Student: The target is a carrier domain-containing protein from Spirosoma, with this sequence: MTNYERAFQKLQQFLSRTFTLPYSTIAAYQQLQGTLGLSEWEFTEAVVVLETHFGVVLPDEALTPRLTVGELCTLVSQQAGIPNR

The starting minibinder is: SSDDDVSPEEIIALEARFEALLDEFEATDDPARKREIMREVRRVIRRYGRAAERVWREAARRRRQ

A model of the two together, with the target as the first chain:
Amino acid sequence: MTNYERAFQKLQQFLSRTFTLPYSTIAAYQQLQGTLGLSEWEFTEAVVVLETHFGVVLPDEALTPRLTVGELCTLVSQQAGIPNR
Amino acid sequence: SSDDDVSPEEIIALEARFEALLDEFEATDDPARKREIMREVRRVIRRYGRAAERVWREAARRRRQ
């Protein structure tokens, strides 16, 4: 599994467990704060979960209000390095 | 193991710090300051681990109404 796929799976588990979001509603194109409806605090919780799990720190300027699931996972993957060759 | 070493005094301080950051976040209209506050929250949680994450989540929950 790539780091992107690991990040996506981790984020799905967190969202499903914490906010009771069905897996079918969690797609890469959806905005965390927009379409999925996370508040700024809930968005911060999601970011912290991923940062803690992968041992990374995401750049503040990349964490925008319109950030999608896929974009967040891409940011995490980039900070964690290349998962496979 | 490292999150098990957070003292009751540190928990109280973390709660006070998160409440102050949340108060300032709600009081400011400056988007740059809002981003700084969120960065500081993440920095504190990363430093103190699961204990800080739990304290933050409780403080944030109280603000959701």
């Amino acid at each position: 599994m790539t780091n992107y796929e690991r990040a996506f799976q981790k984020l799905q588990q967190f969202l499903s467990r914490t906010f009771t979001l069905p897996y079918s509603t969690i797609a890469a194109y959806q905005q965390l704060q927009g379409t999925l409806g996370l508040s700024e605090w809930e968005f911060t919780e999601a970011v912290v979960v991923l940062e803690t799990h992968f041992g990374v720190v995401l750049p503040d300027e990349a964490l925008t209000p319109r950030l999608t699931v896929g974009e967040l996972c891409t940011l995490v993957s980039q900070q964690a390095g290349i998962p496979n060759r | 193991s490292s999150d098990d070493d957070v003292s009751p005094e540190e928990i109280i301080a973390l709660e006070a710090r998160f409440e102050a950051l949340l108060d300032e976040f709600e009081a400011t209209d400056d988007p740059a300051r809002k981003r700084e506050i969120m960065r500081e929250v993440r920095r504190v949680i990363r430093r103190y681990g699961r204990a800080a994450e739990r304290v933050w989540r409780e403080a944030a929950r109280r603000r959701r109404q």

Tutor: All the structures and binding effects we discuss are computed predictions, not measurements.

Student: What does K34R do in the binder's second helix?

Tutor: It is predicted to be neutral. Lys34 has no lasting contact with the target, while arginine forms a salt bridge with target Glu40. That pairing brings no evident gain, so the starting design remains the parent sequence, which only an improved mutant replaces.

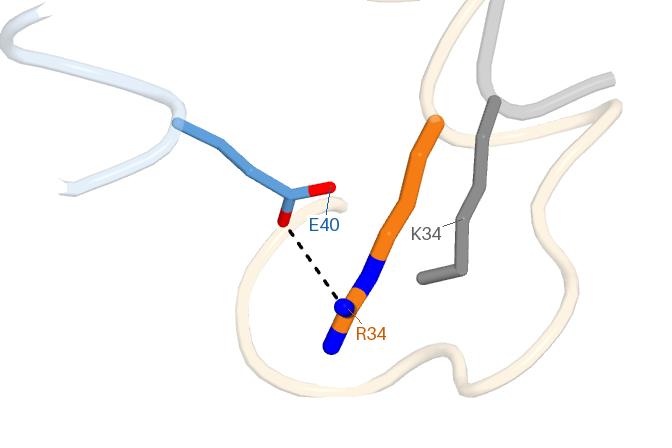
K34R beside target Glu40, with the old side chain in gray, the new one in orange and target residues in blue. The close-ups each come from a single predicted structure, whose polar contacts are dashed; the description keeps to bonds found in a majority of the models.

Student: What about F25N+R35G+R46D?

Tutor: The modelled interface deteriorates. In the parent sequence, Phe25 in helix 1 rests against target Glu40 and Trp41, Arg46 in helix 2 meets target Val57, and Arg35 has no regular partner. The mutant cannot be placed reliably, so lost packing and a helix loosened by glycine are only possible explanations.

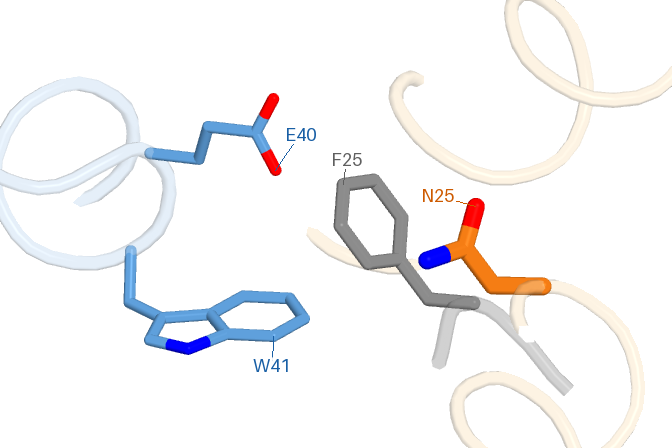
F25N overlaid on the parent's pose, near target Glu40 and Trp41.

Student: And R57M, in helix 3?

Tutor: Predicted affinity is about the same. Binder Arg57 has no consistent contact at this stage, and the mutant's binding position is uncertain, so this says little about methionine here.

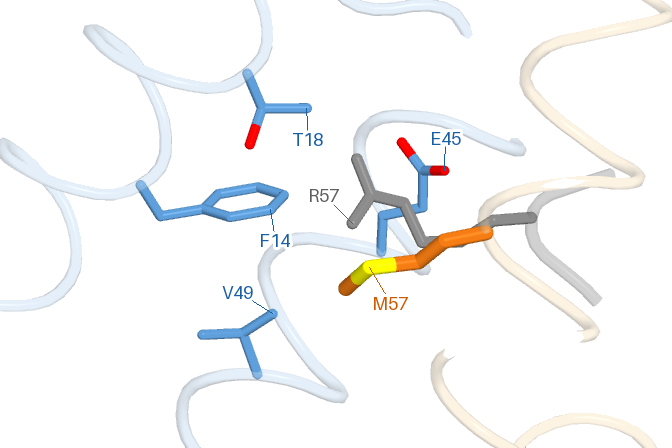
R57M with target Phe14, Thr18, Glu45 and Val49.

Student: How does L22D+M38Y+R64T fare?

Tutor: It is predicted to be harmful. Binder Leu22 and Met38 lie against target Trp41, Met38 also meets target Thr44, and binder Arg64 pairs with target Glu45. Putting a charge beside the tryptophan, crowding it or removing the salt bridge could each hurt, but the mutant has no dependable model to consult.

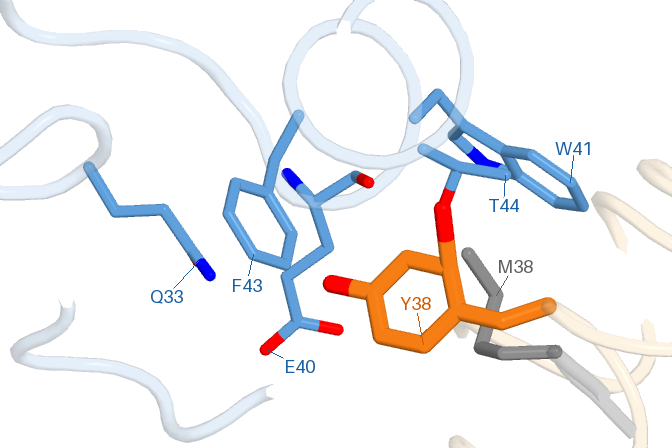
M38Y among target Glu40, Trp41, Phe43 and Thr44.

Student: What happens with L22F+R39K+R57A?

Tutor: The combination is predicted to be harmless, without being an improvement. Phe22 keeps leucine's contact with target Trp41, Lys39 stays against target Asp60 as arginine does, and Ala57 just grazes target Glu45. The first two mutations preserve hydrophobicity and charge respectively, which may explain the tolerance.

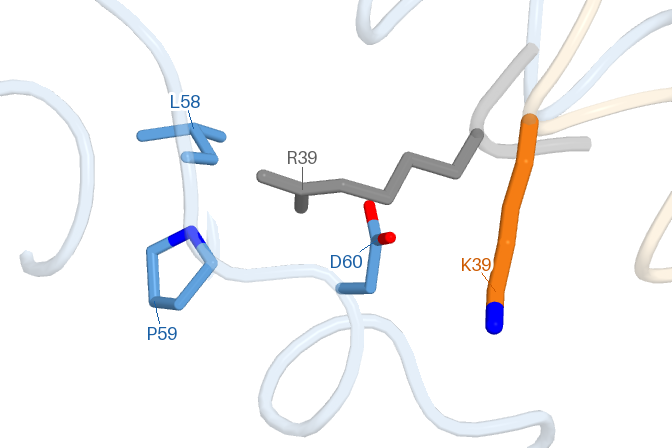
R39K beside target Leu58, Pro59 and Asp60.

Student: And E53L?

Tutor: The modelled interface is essentially unchanged. Glu53 in binder helix 3 has no stable partner, and leucine only brushes target Val49, probably burying too little surface to matter.

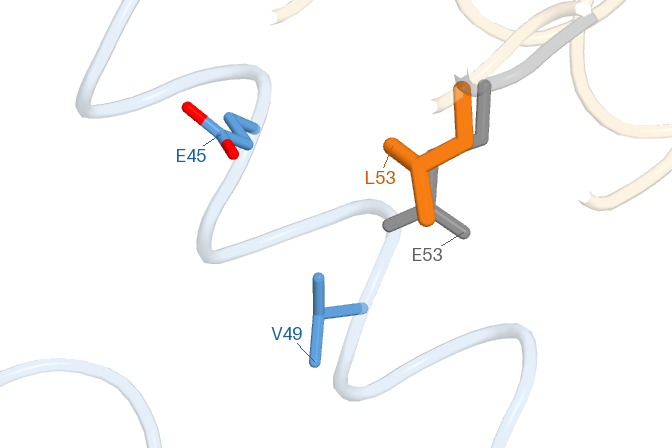
E53L near target Glu45 and Val49.

Student: What comes of R46M+W56L+R64N?

Tutor: Predicted affinity is lower. These mutations replace the binder side chains that meet target Val57, Trp41 and Glu45, respectively. Losing the aromatic ring or the salt bridge is a plausible cause, although how this mutant would sit is unresolved.

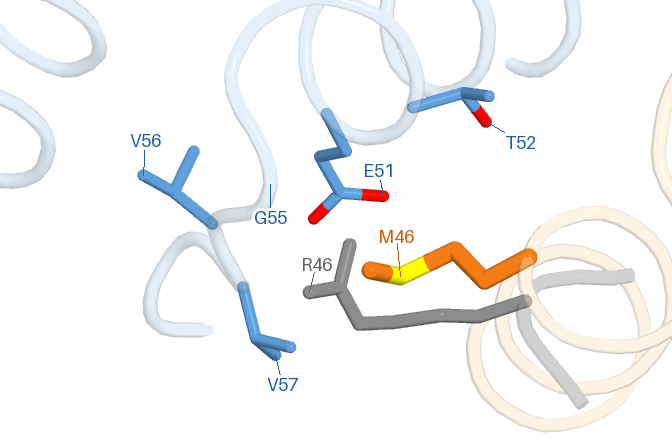
R46M near target Glu51, Thr52 and Val57.

Student: How about F25I+E26Q, in helix 1?

Tutor: This pair is predicted to be neutral, so the parent sequence is still the starting one. Ile25 keeps phenylalanine's contact with target Glu40 but loses target Trp41. Gln26 leans on that tryptophan, which Glu26 only skims, and binder Val41 reaches target Thr44. The gains may offset the loss.

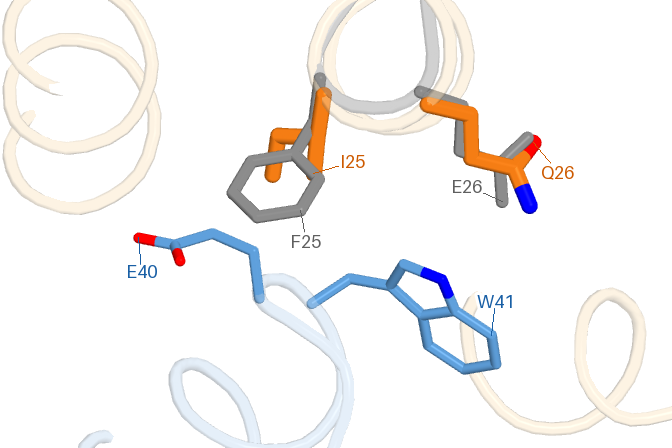
F25I+E26Q by target Glu40 and Trp41, with the parent overlaid on the mutant's pose.

Student: What does L22A+M38L do?

Tutor: The modelled interface improves, and this mutant becomes the parent sequence. Ala22 still touches target Trp41, and Leu38 keeps methionine's contacts with target Trp41 and Thr44. Elsewhere, binder Val41, Trp56 and Arg57 gain contacts with target Trp41, Val48 and Phe14, respectively. More compact side chains may let the helices settle closer, though neither mutation can be credited alone.

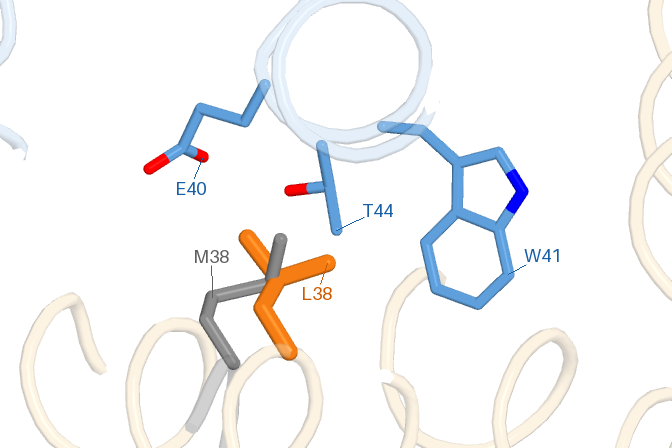
M38L with target Glu40, Trp41 and Thr44.

Student: And R64L, near the end of helix 3?

Tutor: It is predicted to be deleterious. Arg64 lies against target Phe19 and Glu42 and forms a salt bridge with target Glu45, whereas leucine hardly reaches Glu42. Binder Ala60 gains target Trp41, but the same helix loses contacts with target Thr52, Val48 and Phe14. The long, positive side chain seems to anchor it to this acidic patch.

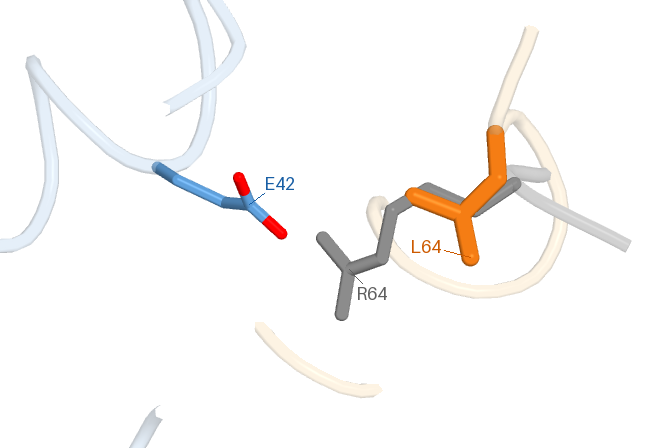
R64L near target Glu42, with the parent overlaid on the mutant's pose.

Student: What about R57L?

Tutor: Predicted affinity is much higher, and the mutation joins the parent sequence. Arg57 contacts target Phe14 and Val49; leucine sits against target Glu45 and Val49, while binder Val41 loses target Trp41. A compact hydrophobic group probably suits the valine and the glutamate's carbon stem. Methionine and alanine show no such benefit in the earlier mutants, so shape or the surrounding sequence may matter too.

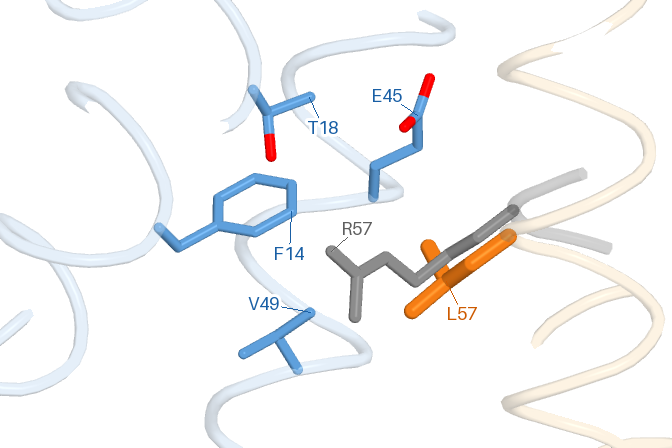
R57L with target Phe14, Thr18, Glu45 and Val49.

Student: How does A22G+L38A+R42F turn out?

Tutor: The modelled interface deteriorates sharply, and the binder shifts. Arg42 in helix 2 forms salt bridges with target Glu51 and Asp60, hydrogen-bonds to the backbone of target Leu58, and lies along target Thr44 and Val47. Phenylalanine cannot make those polar bonds and meets target Val48 instead. Gly22 and Ala38 both lose target Trp41, although binder Val41 regains it, and Ala38 retains just a faint contact with Thr44. Damage at either patch could be responsible.

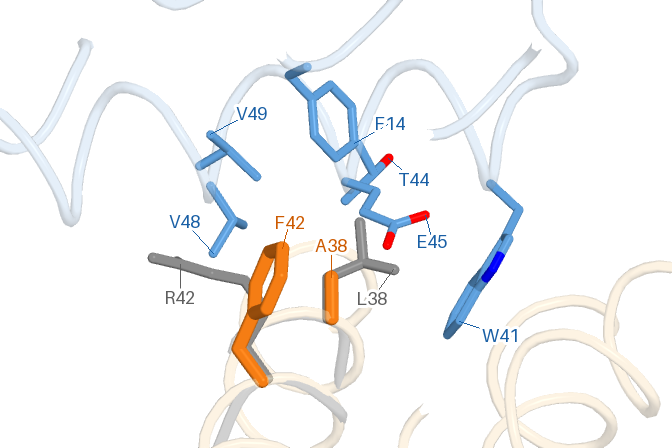
L38A+R42F near target Trp41, Thr44 and Val48, with the parent overlaid on the mutant's pose.

Student: And L57F?

Tutor: Predicted affinity is lower, so leucine stays. Phenylalanine keeps target Glu45 and Val49 and adds target Phe14 and Val48, while binder Glu53 gains a hydrogen bond to target Thr52. These extra contacts do not explain the decline.

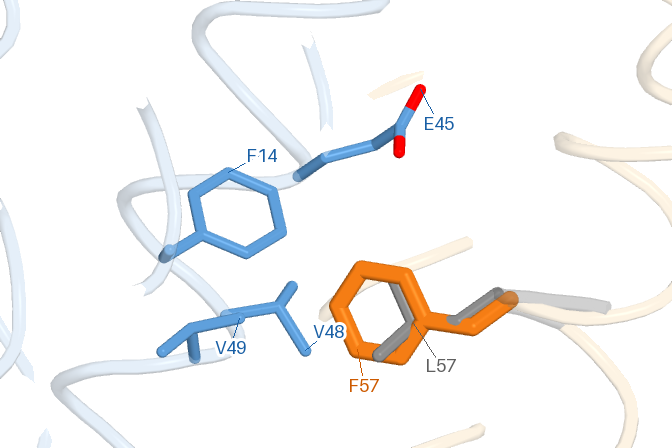
L57F among target Phe14, Glu45, Val48 and Val49.

Student: What is the effect of A60H, in helix 3?

Tutor: It is predicted to be very harmful. Ala60 sits against target Glu45, and histidine contacts and hydrogen-bonds to both that residue and target Trp41. However, binder Phe25 loses target Glu40 and binder Arg64 loses target Phe19. The larger side chain may act as a wedge where the surfaces need to be close.

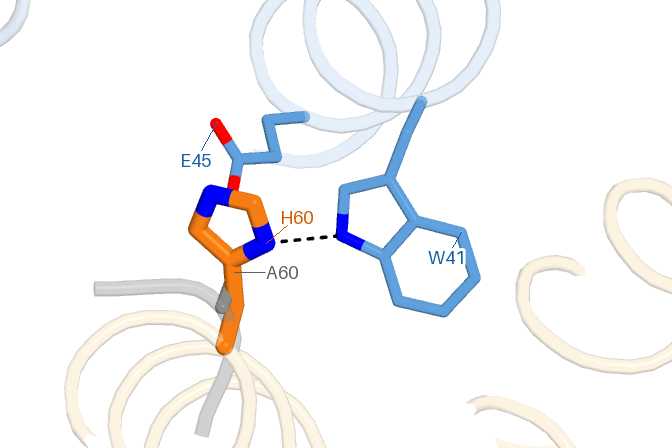
A60H beside target Trp41 and Glu45.

Student: What about I45W+W56R?

Tutor: The modelled interface deteriorates greatly. Ile45 in helix 2 covers target Val48, and Trp56 in helix 3 spans target Trp41, Thr44, Glu45 and Val48. Arg56 retains only Glu45. Trp45 reaches Glu45 as well as Val48, and nearby contacts rearrange, including a new salt bridge from binder Arg46 to target Glu51. Added bulk and charge probably fit this largely hydrophobic center poorly, though their effects cannot be separated.

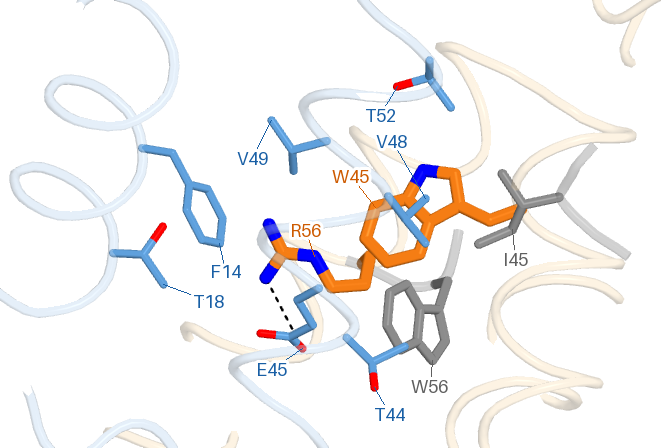
I45W+W56R with target Thr44, Glu45, Val48 and Val49.

Student: And R39K+R42E?

Tutor: This mutant is predicted to be strongly deleterious, and its placement is unreliable. In the parent sequence, both arginines form salt bridges with target Asp60, and Arg42 also pairs with target Glu51. Glutamate would be expected to repel those acids. Since R39K is tolerated in an earlier combination, R42E is the likelier cause, but it is not tested alone.

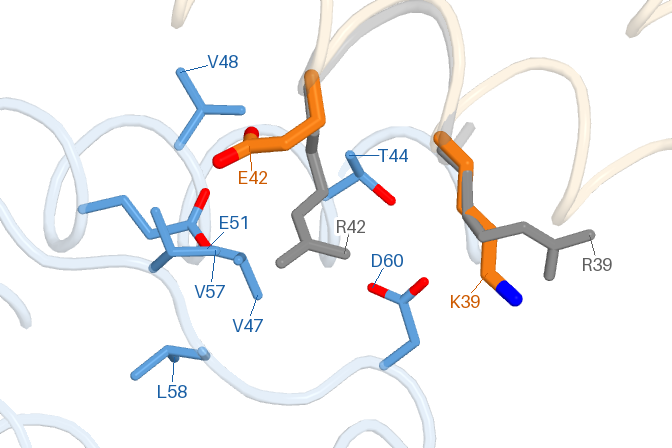
R39K+R42E overlaid on the parent's pose, near target Glu51, Leu58 and Asp60.

Student: What does S2N+I12V+W56F do?

Tutor: It is predicted to be beneficial, and all three mutations are kept. Binder positions 2, in a loop, and 12, in helix 1, make no persistent target contact before or after. Phe56 keeps tryptophan's contacts with target Trp41, Glu45 and Val48, giving up Thr44. A smaller aromatic ring may fit better, although the other mutations could contribute.

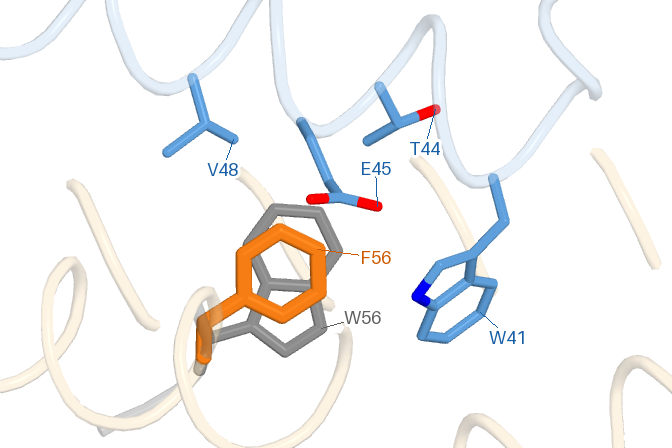
W56F among target Trp41, Thr44, Glu45 and Val48.

Student: Which design is best overall?

Tutor: The one carrying S2N+I12V+L22A+M38L+W56F+R57L. Its predicted affinity is far higher than that of the starting design, and its interface is modelled with confidence. Its sequence is: SNDDDVSPEEIVALEARFEALADEFEATDDPARKREILREVRRVIRRYGRAAERVFLEAARRRRQ

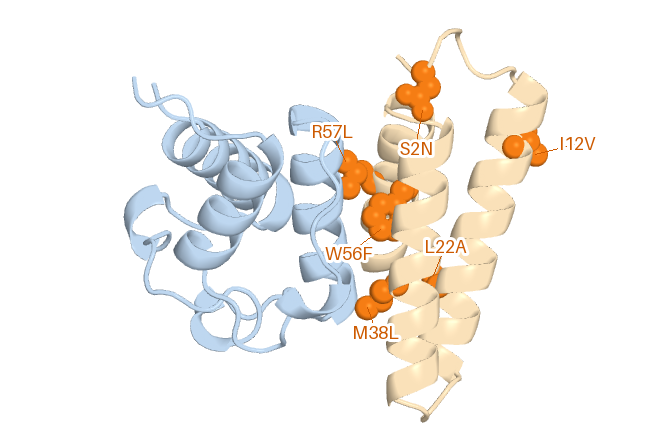
The final complex, with the target in pale blue, the binder in pale orange and side chains that differ from the start as orange spheres.

Student: So what does this target want from a binder?

Tutor: The predictions favor a snug hydrophobic center flanked by positive charges. Binder Ala22, Phe25, Leu38, Val41 and Phe56 surround target Trp41. Binder Ile45 and Phe56 cover target Val48, and Leu57, the clearest gain from a single mutation, covers target Val49. On one flank, binder Arg42 engages target Glu51, Asp60 and the Leu58 backbone, supported by a positive side chain at binder position 39. On the other, binder Arg64 pairs with target Glu45.

Within the binder, the models favor keeping position 60 small, position 56 aromatic and position 57 a leucine rather than a phenylalanine. They disfavor removing Arg64 and, judging from combined mutations, replacing Arg42, enlarging Ile45, or trimming positions 22 and 38 until they lose target Trp41. Extra contacts alone do not ensure higher predicted affinity, especially when they disturb existing ones.